Scientist: The target is a low-complexity protein from Mycobacterium: MLALLLRRLTDYTRADLRGADFSQAQPVDFDGCHLAGADLTGARLGTASFEKAKLVGARLIGASASLGAVLAGADLTGAELDGFDALGANLAHVTAPAARACGMRLSEAEAGNSVWLGAVLVGADFYKTALGGADFRGANLTNAKLRQCQLNGSQTTDFRGANLTGADMDGATLYNVDFRGANLTGARLTDILIEKTRWDGAVLTGSHISIQGGSYQL

The starting design is a 68-residue minibinder: MTEFEKFLVEFLAKKFNVDKEKIKKLVEKHPQDLGEIMKELGNEGVVENFSIFELAEEFREEYRRRFR

In silico complex, binder last:
Amino acid sequence: MLALLLRRLTDYTRADLRGADFSQAQPVDFDGCHLAGADLTGARLGTASFEKAKLVGARLIGASASLGAVLAGADLTGAELDGFDALGANLAHVTAPAARACGMRLSEAEAGNSVWLGAVLVGADFYKTALGGADFRGANLTNAKLRQCQLNGSQTTDFRGANLTGADMDGATLYNVDFRGANLTGARLTDILIEKTRWDGAVLTGSHISIQGGSYQL
Amino acid sequence: MTEFEKFLVEFLAKKFNVDKEKIKKLVEKHPQDLGEIMKELGNEGVVENFSIFELAEEFREEYRRRFR
Repeated sequence: MLALLLRRLTDYTRADLRGADFSQAQPVDFDGCHLAGADLTGARLGTASFEKAKLVGARLIGASASLGAVLAGADLTGAELDGFDALGANLAHVTAPAARACGMRLSEAEAGNSVWLGAVLVGADFYKTALGGADFRGANLTNAKLRQCQLNGSQTTDFRGANLTGADMDGATLYNVDFRGANLTGARLTDILIEKTRWDGAVLTGSHISIQGGSYQL
Repeated sequence: MTEFEKFLVEFLAKKFNVDKEKIKKLVEKHPQDLGEIMKELGNEGVVENFSIFELAEEFREEYRRRFR
């Protein structure tokens, strides 16, 4: 019932959708919809689609998207994503500059060519996340969990000026990555595959770096 | 259980050739938390070598096809 009603609207600006359960029988599509400032705190997104949705300043605190929700191309500028569970979600080409995403779960998500410029991602979980071409310039990735993430793409994966203090990047694939000016103090980068990566001005104090060996194909 | 969750039980049981009652108990324990469900199945040695992203995408496609 709620899902059927929502499918007829395109403007959900500042809508109160706290705890909404979109995992009902009727799939919900918010593709291209206006959701600026919408409150989806604790919502279960089910298989809902927010492709290219306008979610500027939206709240997704503690929401769940782990059952095939799509946010590809969505605008999450300044969104509140703390504890948002995006396990296995499609976040390709998402733009989330200045988003607050402490403890967000992006493990095994697709997030290629996404934008996290200046975002707060303290303790965010990127285990096995596809991040090729993502823009993390100036992001706070303190204690982020990036084990076995895929930082390889045709476009540079950009961490210039990012704070990666204490980040765990063990087993990551670092192909065409830019760490210029990044703070990697105490970071772990053991057993990595690495090529075409820039380090000029990076701070590596207390970091652990080891290379798995030469790989010719990725 | 919701219709969504019943479909998830059917999907996982068929996909991994696992008893429906085992999957049902895990879905009831971890409502709509695919990560925890698959973690427990993996710990029991029931499933291995899967991608959560691909699994979730396949589920989404089948669910939306059926309940269009």

How does it sit on the target?

Colleague: It has no reliably predicted position. All structures and binding effects here are computed rather than measured.

Scientist: Does the binder change Phe53→Leu do anything to binding?

Colleague: Yes, it is predicted to weaken it. An aromatic ring in helix 4 becomes a smaller aliphatic group, but neither version docks convincingly, so contacts cannot explain the loss. Phe53 stays.

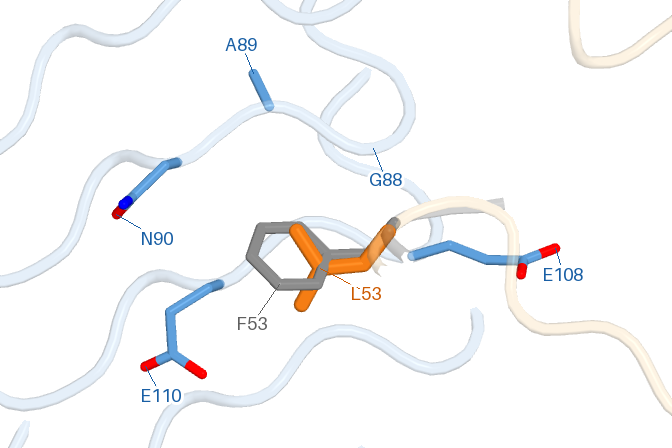
Phe53→Leu, with the old side chain gray, the new one orange and target residues, including Ala89, Asn90 and Glu110, blue. Here and below, any dashes link polar atoms that lie close in one sampled model; the discussion ignores those that don't recur across predictions.

Scientist: How does Arg64→Glu affect recognition of the target?

Colleague: Predicted recognition suffers, so Arg64 stays. This reverses a charge on helix 4, but with no dependable pose I cannot name a target partner.

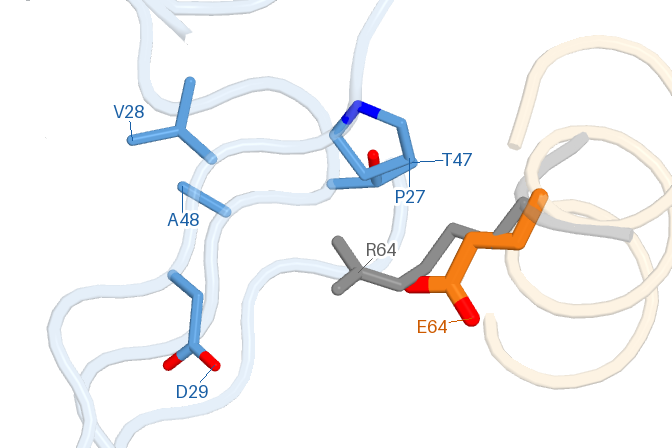
Arg64→Glu with target Pro27, Asp29 and Thr47.

Scientist: What does Tyr63→Phe do to affinity?

Colleague: It leaves predicted affinity about the same and is not kept. With or without this hydroxyl on helix 4, the binder's placement is uncertain.

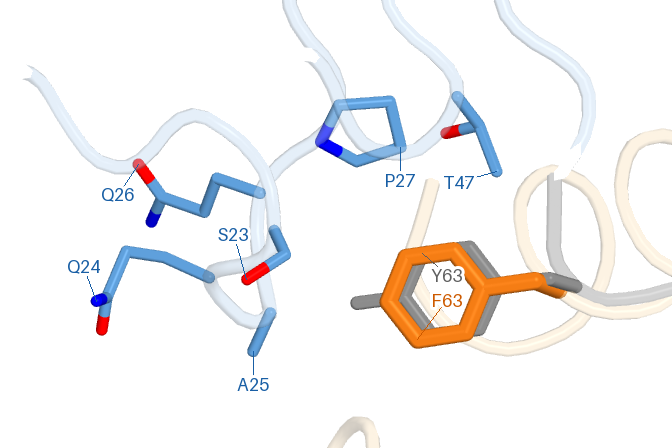
Tyr63→Phe with target Gln24, Ala25 and Pro27.

Scientist: Is the Phe4→Gln mutant worse at binding than the running best?

Colleague: No, it is predicted to be far better, and the binder now has a defined pose. Gln4, in helix 1, hydrogen-bonds to the backbone of target Phe22, Gln24 and Thr47, and to the Thr47 side chain. It also rests against target Ser23 and Thr47 and pairs backbone to backbone with Ser23. An amide both donates and accepts hydrogen bonds, which probably suits these loops as a phenyl ring cannot. This becomes the running best.

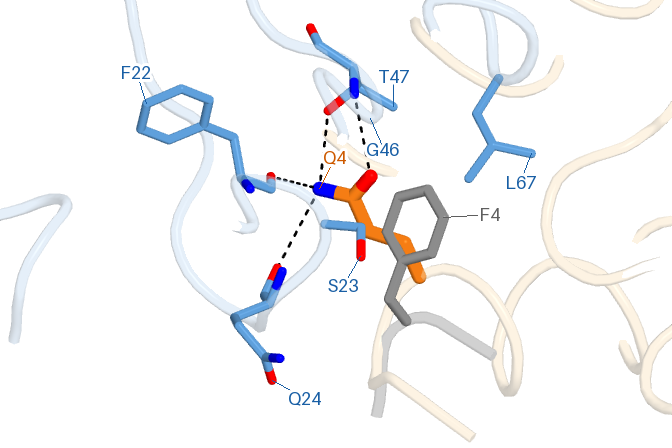
Phe4→Gln with target Phe22, Ser23, Gln24 and Thr47.

Scientist: Is it correct that Glu57→Met outperforms the running best?

Colleague: It does in the predictions, and it is carried forward. Glu57 in helix 4 only grazes target Asn90, whereas methionine packs against Gly68, Val70 and Asn90. A flexible, nonpolar chain seems to fit this uncharged patch better than a carboxylate.

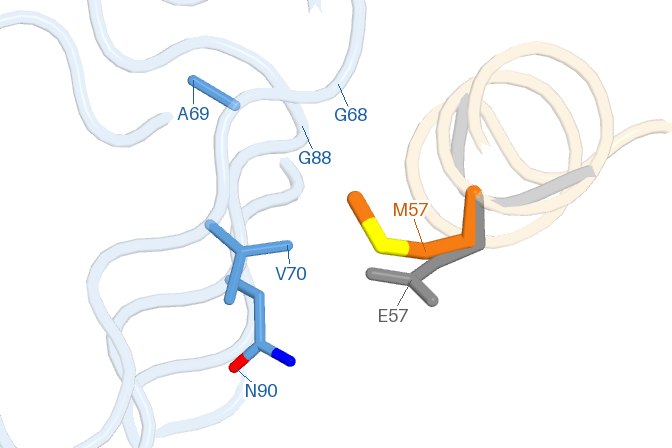
Glu57→Met with target Gly68, Val70 and Asn90.

Scientist: Does Arg64→Trp make the association less stable?

Colleague: No, the modelled association becomes more stable. Arginine lies against target Pro27 and Thr47 and bonds to the backbone of Val28 and Thr47. Tryptophan covers target Pro27, Val28, Asp29 and Ser49, with hydrogen bonds to both the backbone and side chain of Thr47. The indole probably helps by offering a broad surface while keeping a donor. Trp64 joins the running best.

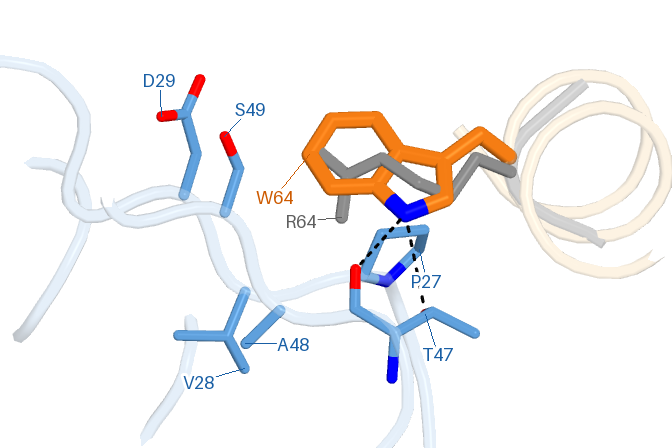
Arg64→Trp with target Pro27, Val28, Asp29, Thr47 and Ser49.

Scientist: Does Leu8→Ala affect binding at all?

Colleague: Yes, it greatly weakens predicted binding and is dropped. Leu8 in helix 1 only brushes target Leu67, yet with alanine the pose becomes unreliable. That contact explains little; leucine may instead support the binder's own fold.

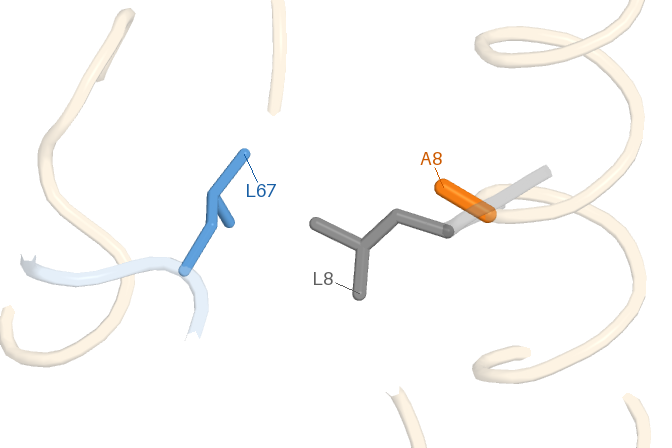
Leu8→Ala, laid onto the earlier design's pose, with target Leu67.

Scientist: Help me understand the effect of Asp33→Asn on recognition.

Colleague: Predicted recognition looks essentially the same. This loop aspartate forms a salt bridge with target Arg105 but sits near the like-charged Asp85. Asparagine hydrogen-bonds to Asp85 and touches target Ser66, while binder Glu36 takes up a bridge to Arg105. Binder Gln32 and Ile52 lose contacts, so the gains and losses may cancel. Asp33 stays.

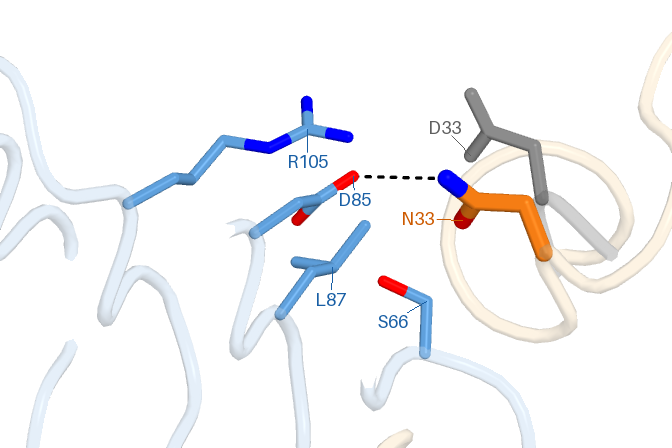
Asp33→Asn with target Ser66, Asp85 and Arg105.

Scientist: What does Thr2→Leu + Phe53→Tyr + Trp64→Val + Arg68→Tyr do to affinity?

Colleague: It sharply reduces predicted affinity, and none is kept. Leu2 loses threonine's hydrogen bonds to target Ser23, and Val64 retains only Pro27 from tryptophan's target patch. Tyr53 packs much as phenylalanine does, adding target Gly88, while Tyr68 loses arginine's faint touch on Pro27. The losses at positions 2 and 64 are plausible causes, but neither is isolated.

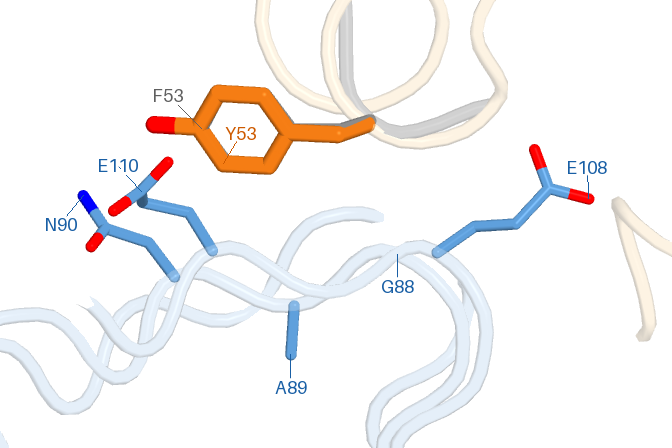
Phe53→Tyr with target Gly88, Ala89, Asn90 and Glu110.

Scientist: Is Glu5→Asp + Gln32→Arg + Ala56→Ile + Arg60→Val worse than the running best?

Colleague: Yes, it is predicted to be far worse and is discarded. It has no trustworthy pose, so I can describe only the old contacts. Binder Glu5 forms a salt bridge with target Arg44; binder Gln32 bonds to target Ser23 and Ser66 and lies against Arg44 and Leu67; binder Arg60 bonds to the backbone of target Thr47. Ala56 makes only slight contact. Lost polar bonds or a new positive charge beside Arg44 could be responsible.

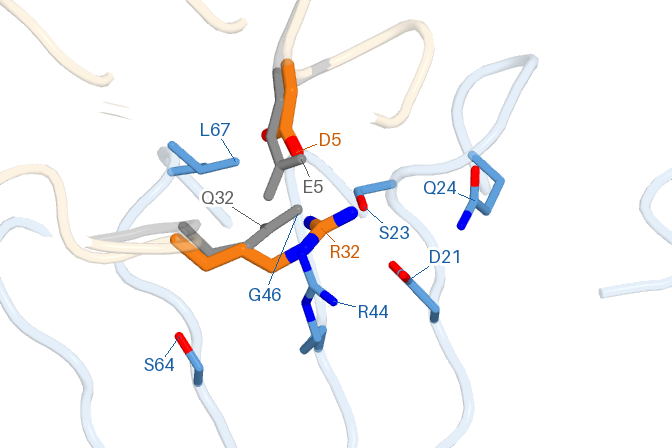
Gln32→Arg and Glu5→Asp, laid onto the earlier design's pose, with target Ser23, Arg44 and Leu67.

Scientist: Would you say Ala56→Ile alone outperforms the running best?

Colleague: No, predicted performance is on par, so Ala56 stays. Alanine in helix 4 skims target Leu67, Gly68 and Gly88. Isoleucine packs against Gly88, but binder Met57 loses target Val70. By itself, this change does not account for the previous mutant's decline.

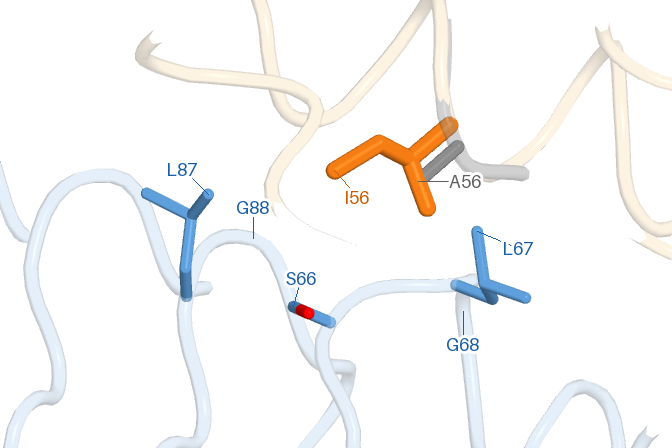
Ala56→Ile with target Leu67, Gly68 and Gly88.

Scientist: Does Gln4→Leu + Gly35→Leu + Ala56→His + Arg68→Phe destabilise the association?

Colleague: Yes, it is predicted to be much less stable, and the running best stands. Binder Leu35 and Phe68 settle against target Leu87 and Pro27 respectively, and His56 bonds to the target backbone at Ser66, Leu87 and Gly88. Leu4, however, cannot make glutamine's side-chain hydrogen bonds. That loss may outweigh the new contacts, though the added bulk elsewhere could also hurt.

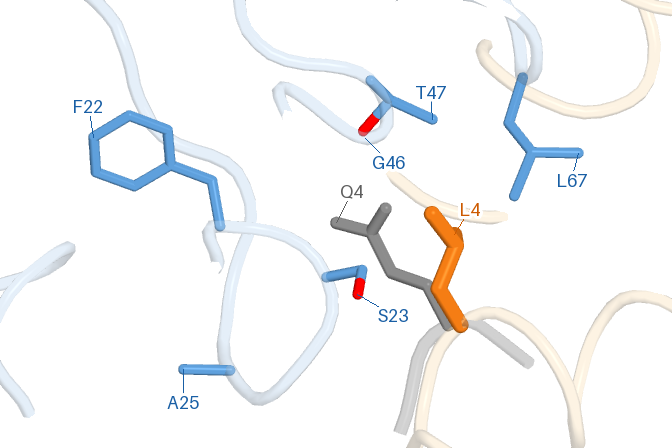
Gln4→Leu with target Ser23, Gly46, Thr47 and Leu67.

Scientist: Does Thr2→Ser + Glu3→His + Gly42→Glu + Phe67→Tyr do anything to binding?

Colleague: Yes, it strengthens predicted binding, and all four enter the running best. Ser2 preserves the hydrogen bonds to target Ser23. His3 keeps glutamate's packing against target Gln24, adds a backbone hydrogen bond to it and reaches Ala25. Position 42 has no lasting target contact, and position 67 stays peripheral. Elsewhere, binder Gln4 and Tyr63 gain bonds to the Gln24 backbone and binder Glu36 pairs with target Arg105, while binder Glu5 loses target Arg44. A fuller network around Gln24 may explain the gain, but no single change can take the credit.

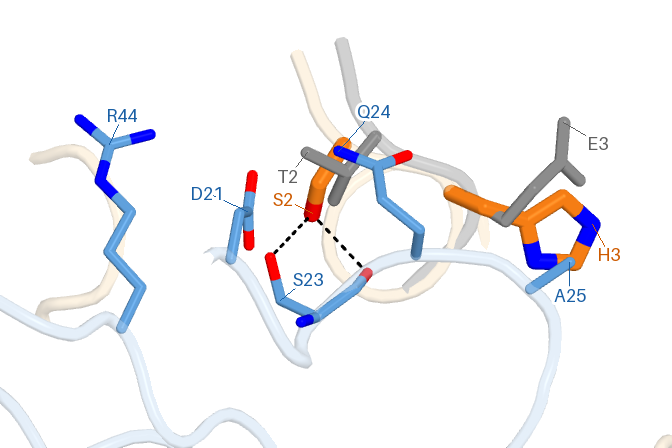
Thr2→Ser and Glu3→His with target Ser23, Gln24 and Ala25.

Scientist: I wonder how Gln4→Ser + Gln32→Met + Asp33→Asn + Ala56→Leu affects recognition.

Colleague: Predicted recognition suffers, so it is set aside. Ser4 loses the bonds to target Phe22, Gln24 and Thr47, Met32 loses the bond to target Ser23, and Asn33 trades the salt bridge with target Arg105 for a hydrogen bond. Leu56 packs more fully against target Leu67, Gly68 and Gly88, apparently without compensating.

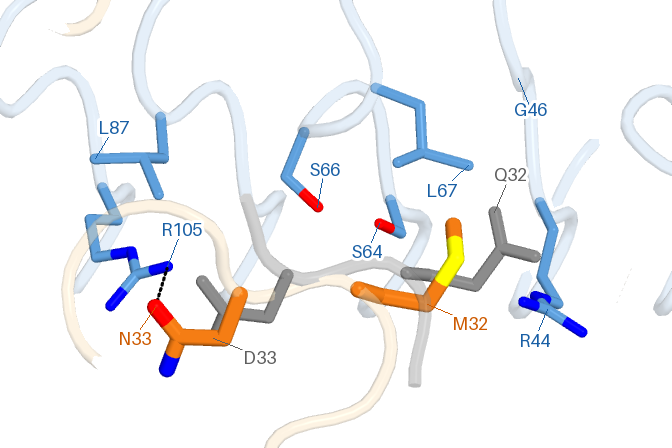
Gln32→Met and Asp33→Asn with target Arg44, Ser66, Leu67 and Arg105.

Scientist: What does Leu34→Ile do to affinity?

Colleague: It leaves computed affinity about where it is, and Leu34 stays. A backbone hydrogen bond from this helix 3 residue to target Ser66 gives way to light contact with Ser66, Leu67 and Leu87, suggesting that the bond is dispensable.

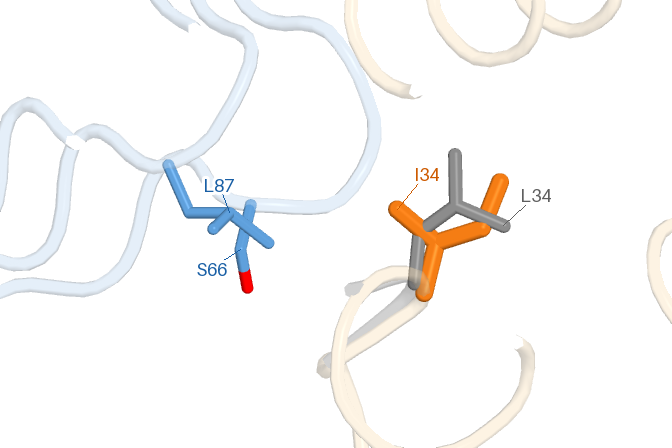
Leu34→Ile with target Ser66 and Leu87.

Scientist: Is Gln4→Ser alone worse at binding than the running best?

Colleague: Yes, it is predicted to be worse and is not kept. Serine bonds to target Ser23 but seems too short to span Phe22, Gln24 and Thr47. Binder Ser2 and Tyr63 also lose bonds to the target backbone. Polarity alone appears insufficient, and this change could explain the decline of the combination containing it.

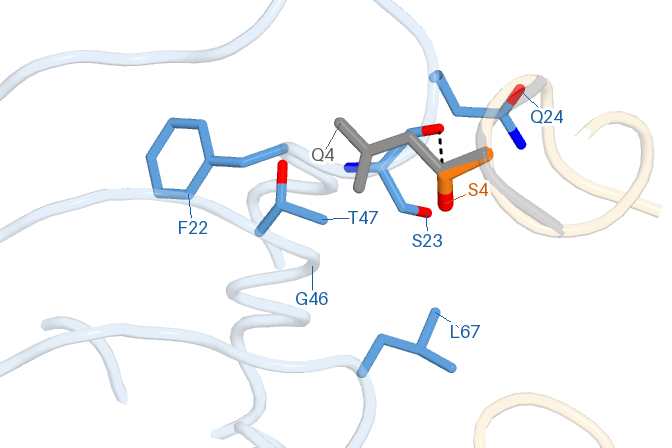
Gln4→Ser with target Phe22, Ser23, Gln24 and Thr47.

Scientist: Is it correct that Gln4→Leu alone outperforms the running best?

Colleague: No, it underperforms in the predictions, so Gln4 stays. Leucine keeps the backbone pairing with target Ser23 and packs against Ser23, Gly46, Thr47 and Leu67, but the amide's bonds are gone. Together with phenylalanine and serine, it suggests that this site needs both reach and hydrogen bonding.

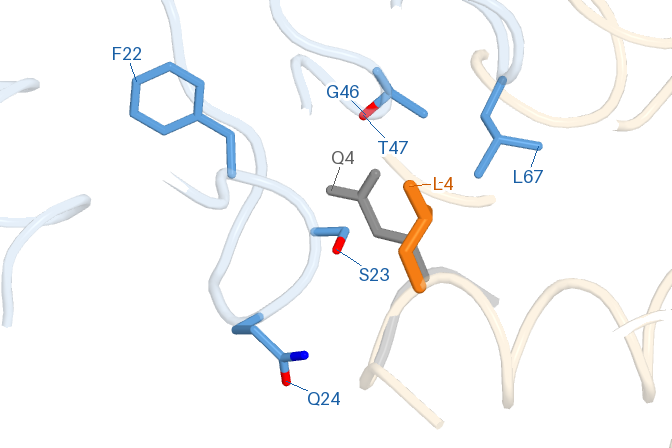
Gln4→Leu with target Phe22, Ser23, Thr47 and Leu67.

Scientist: Does Phe59→Tyr make the association less stable?

Colleague: No, modelled stability is about the same. Either ring on helix 4 rests against target Thr47, and tyrosine also reaches Leu67 with no evident benefit. Phe59 stays.

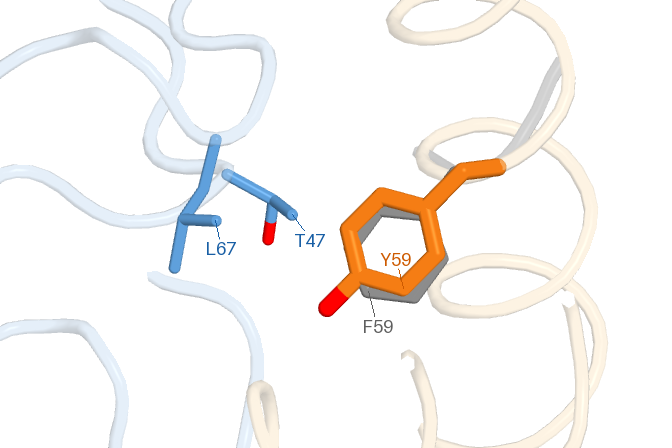
Phe59→Tyr with target Thr47 and Leu67.

Scientist: Which design is best overall?

Colleague: The one carrying Thr2→Ser + Glu3→His + Phe4→Gln + Gly42→Glu + Glu57→Met + Arg64→Trp + Phe67→Tyr. It is predicted to bind far better than the start, with a confidently modelled interface.

Its sequence is: MSHQEKFLVEFLAKKFNVDKEKIKKLVEKHPQDLGEIMKELENEGVVENFSIFELAMEFREEYWRRYR

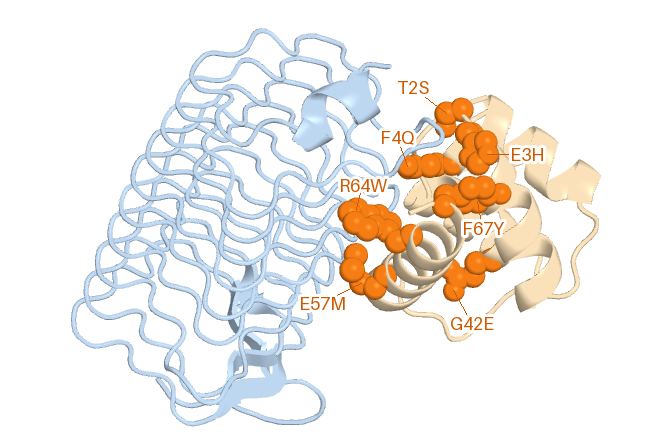
The final complex, with the target pale blue, the binder pale orange and side chains that differ from the start as orange spheres.

Scientist: What does this target want from a binder?

Colleague: The predictions favor hydrogen bonds to its loop backbones, with packing alongside. Single changes support glutamine at binder position 4, linking target Phe22, Gln24 and Thr47; a flexible nonpolar methionine at 57, against target Val70; and tryptophan at 64, covering target Pro27 to Asp29 while bonding to Thr47. They also favor keeping binder Leu8 and Phe53.

Less directly, contacts and combined changes favor a small hydroxyl side chain at binder position 2, glutamine at 32, arginine at 60 and an acidic residue near target Arg105. The predictions argue against a nonpolar or short side chain at 4, alanine at 8, and an acidic or, less certainly, small one at 64. Extra contact at 56 or 59 brings no clear predicted gain, so it is a poor reason to give up a hydrogen bond to the target's loops.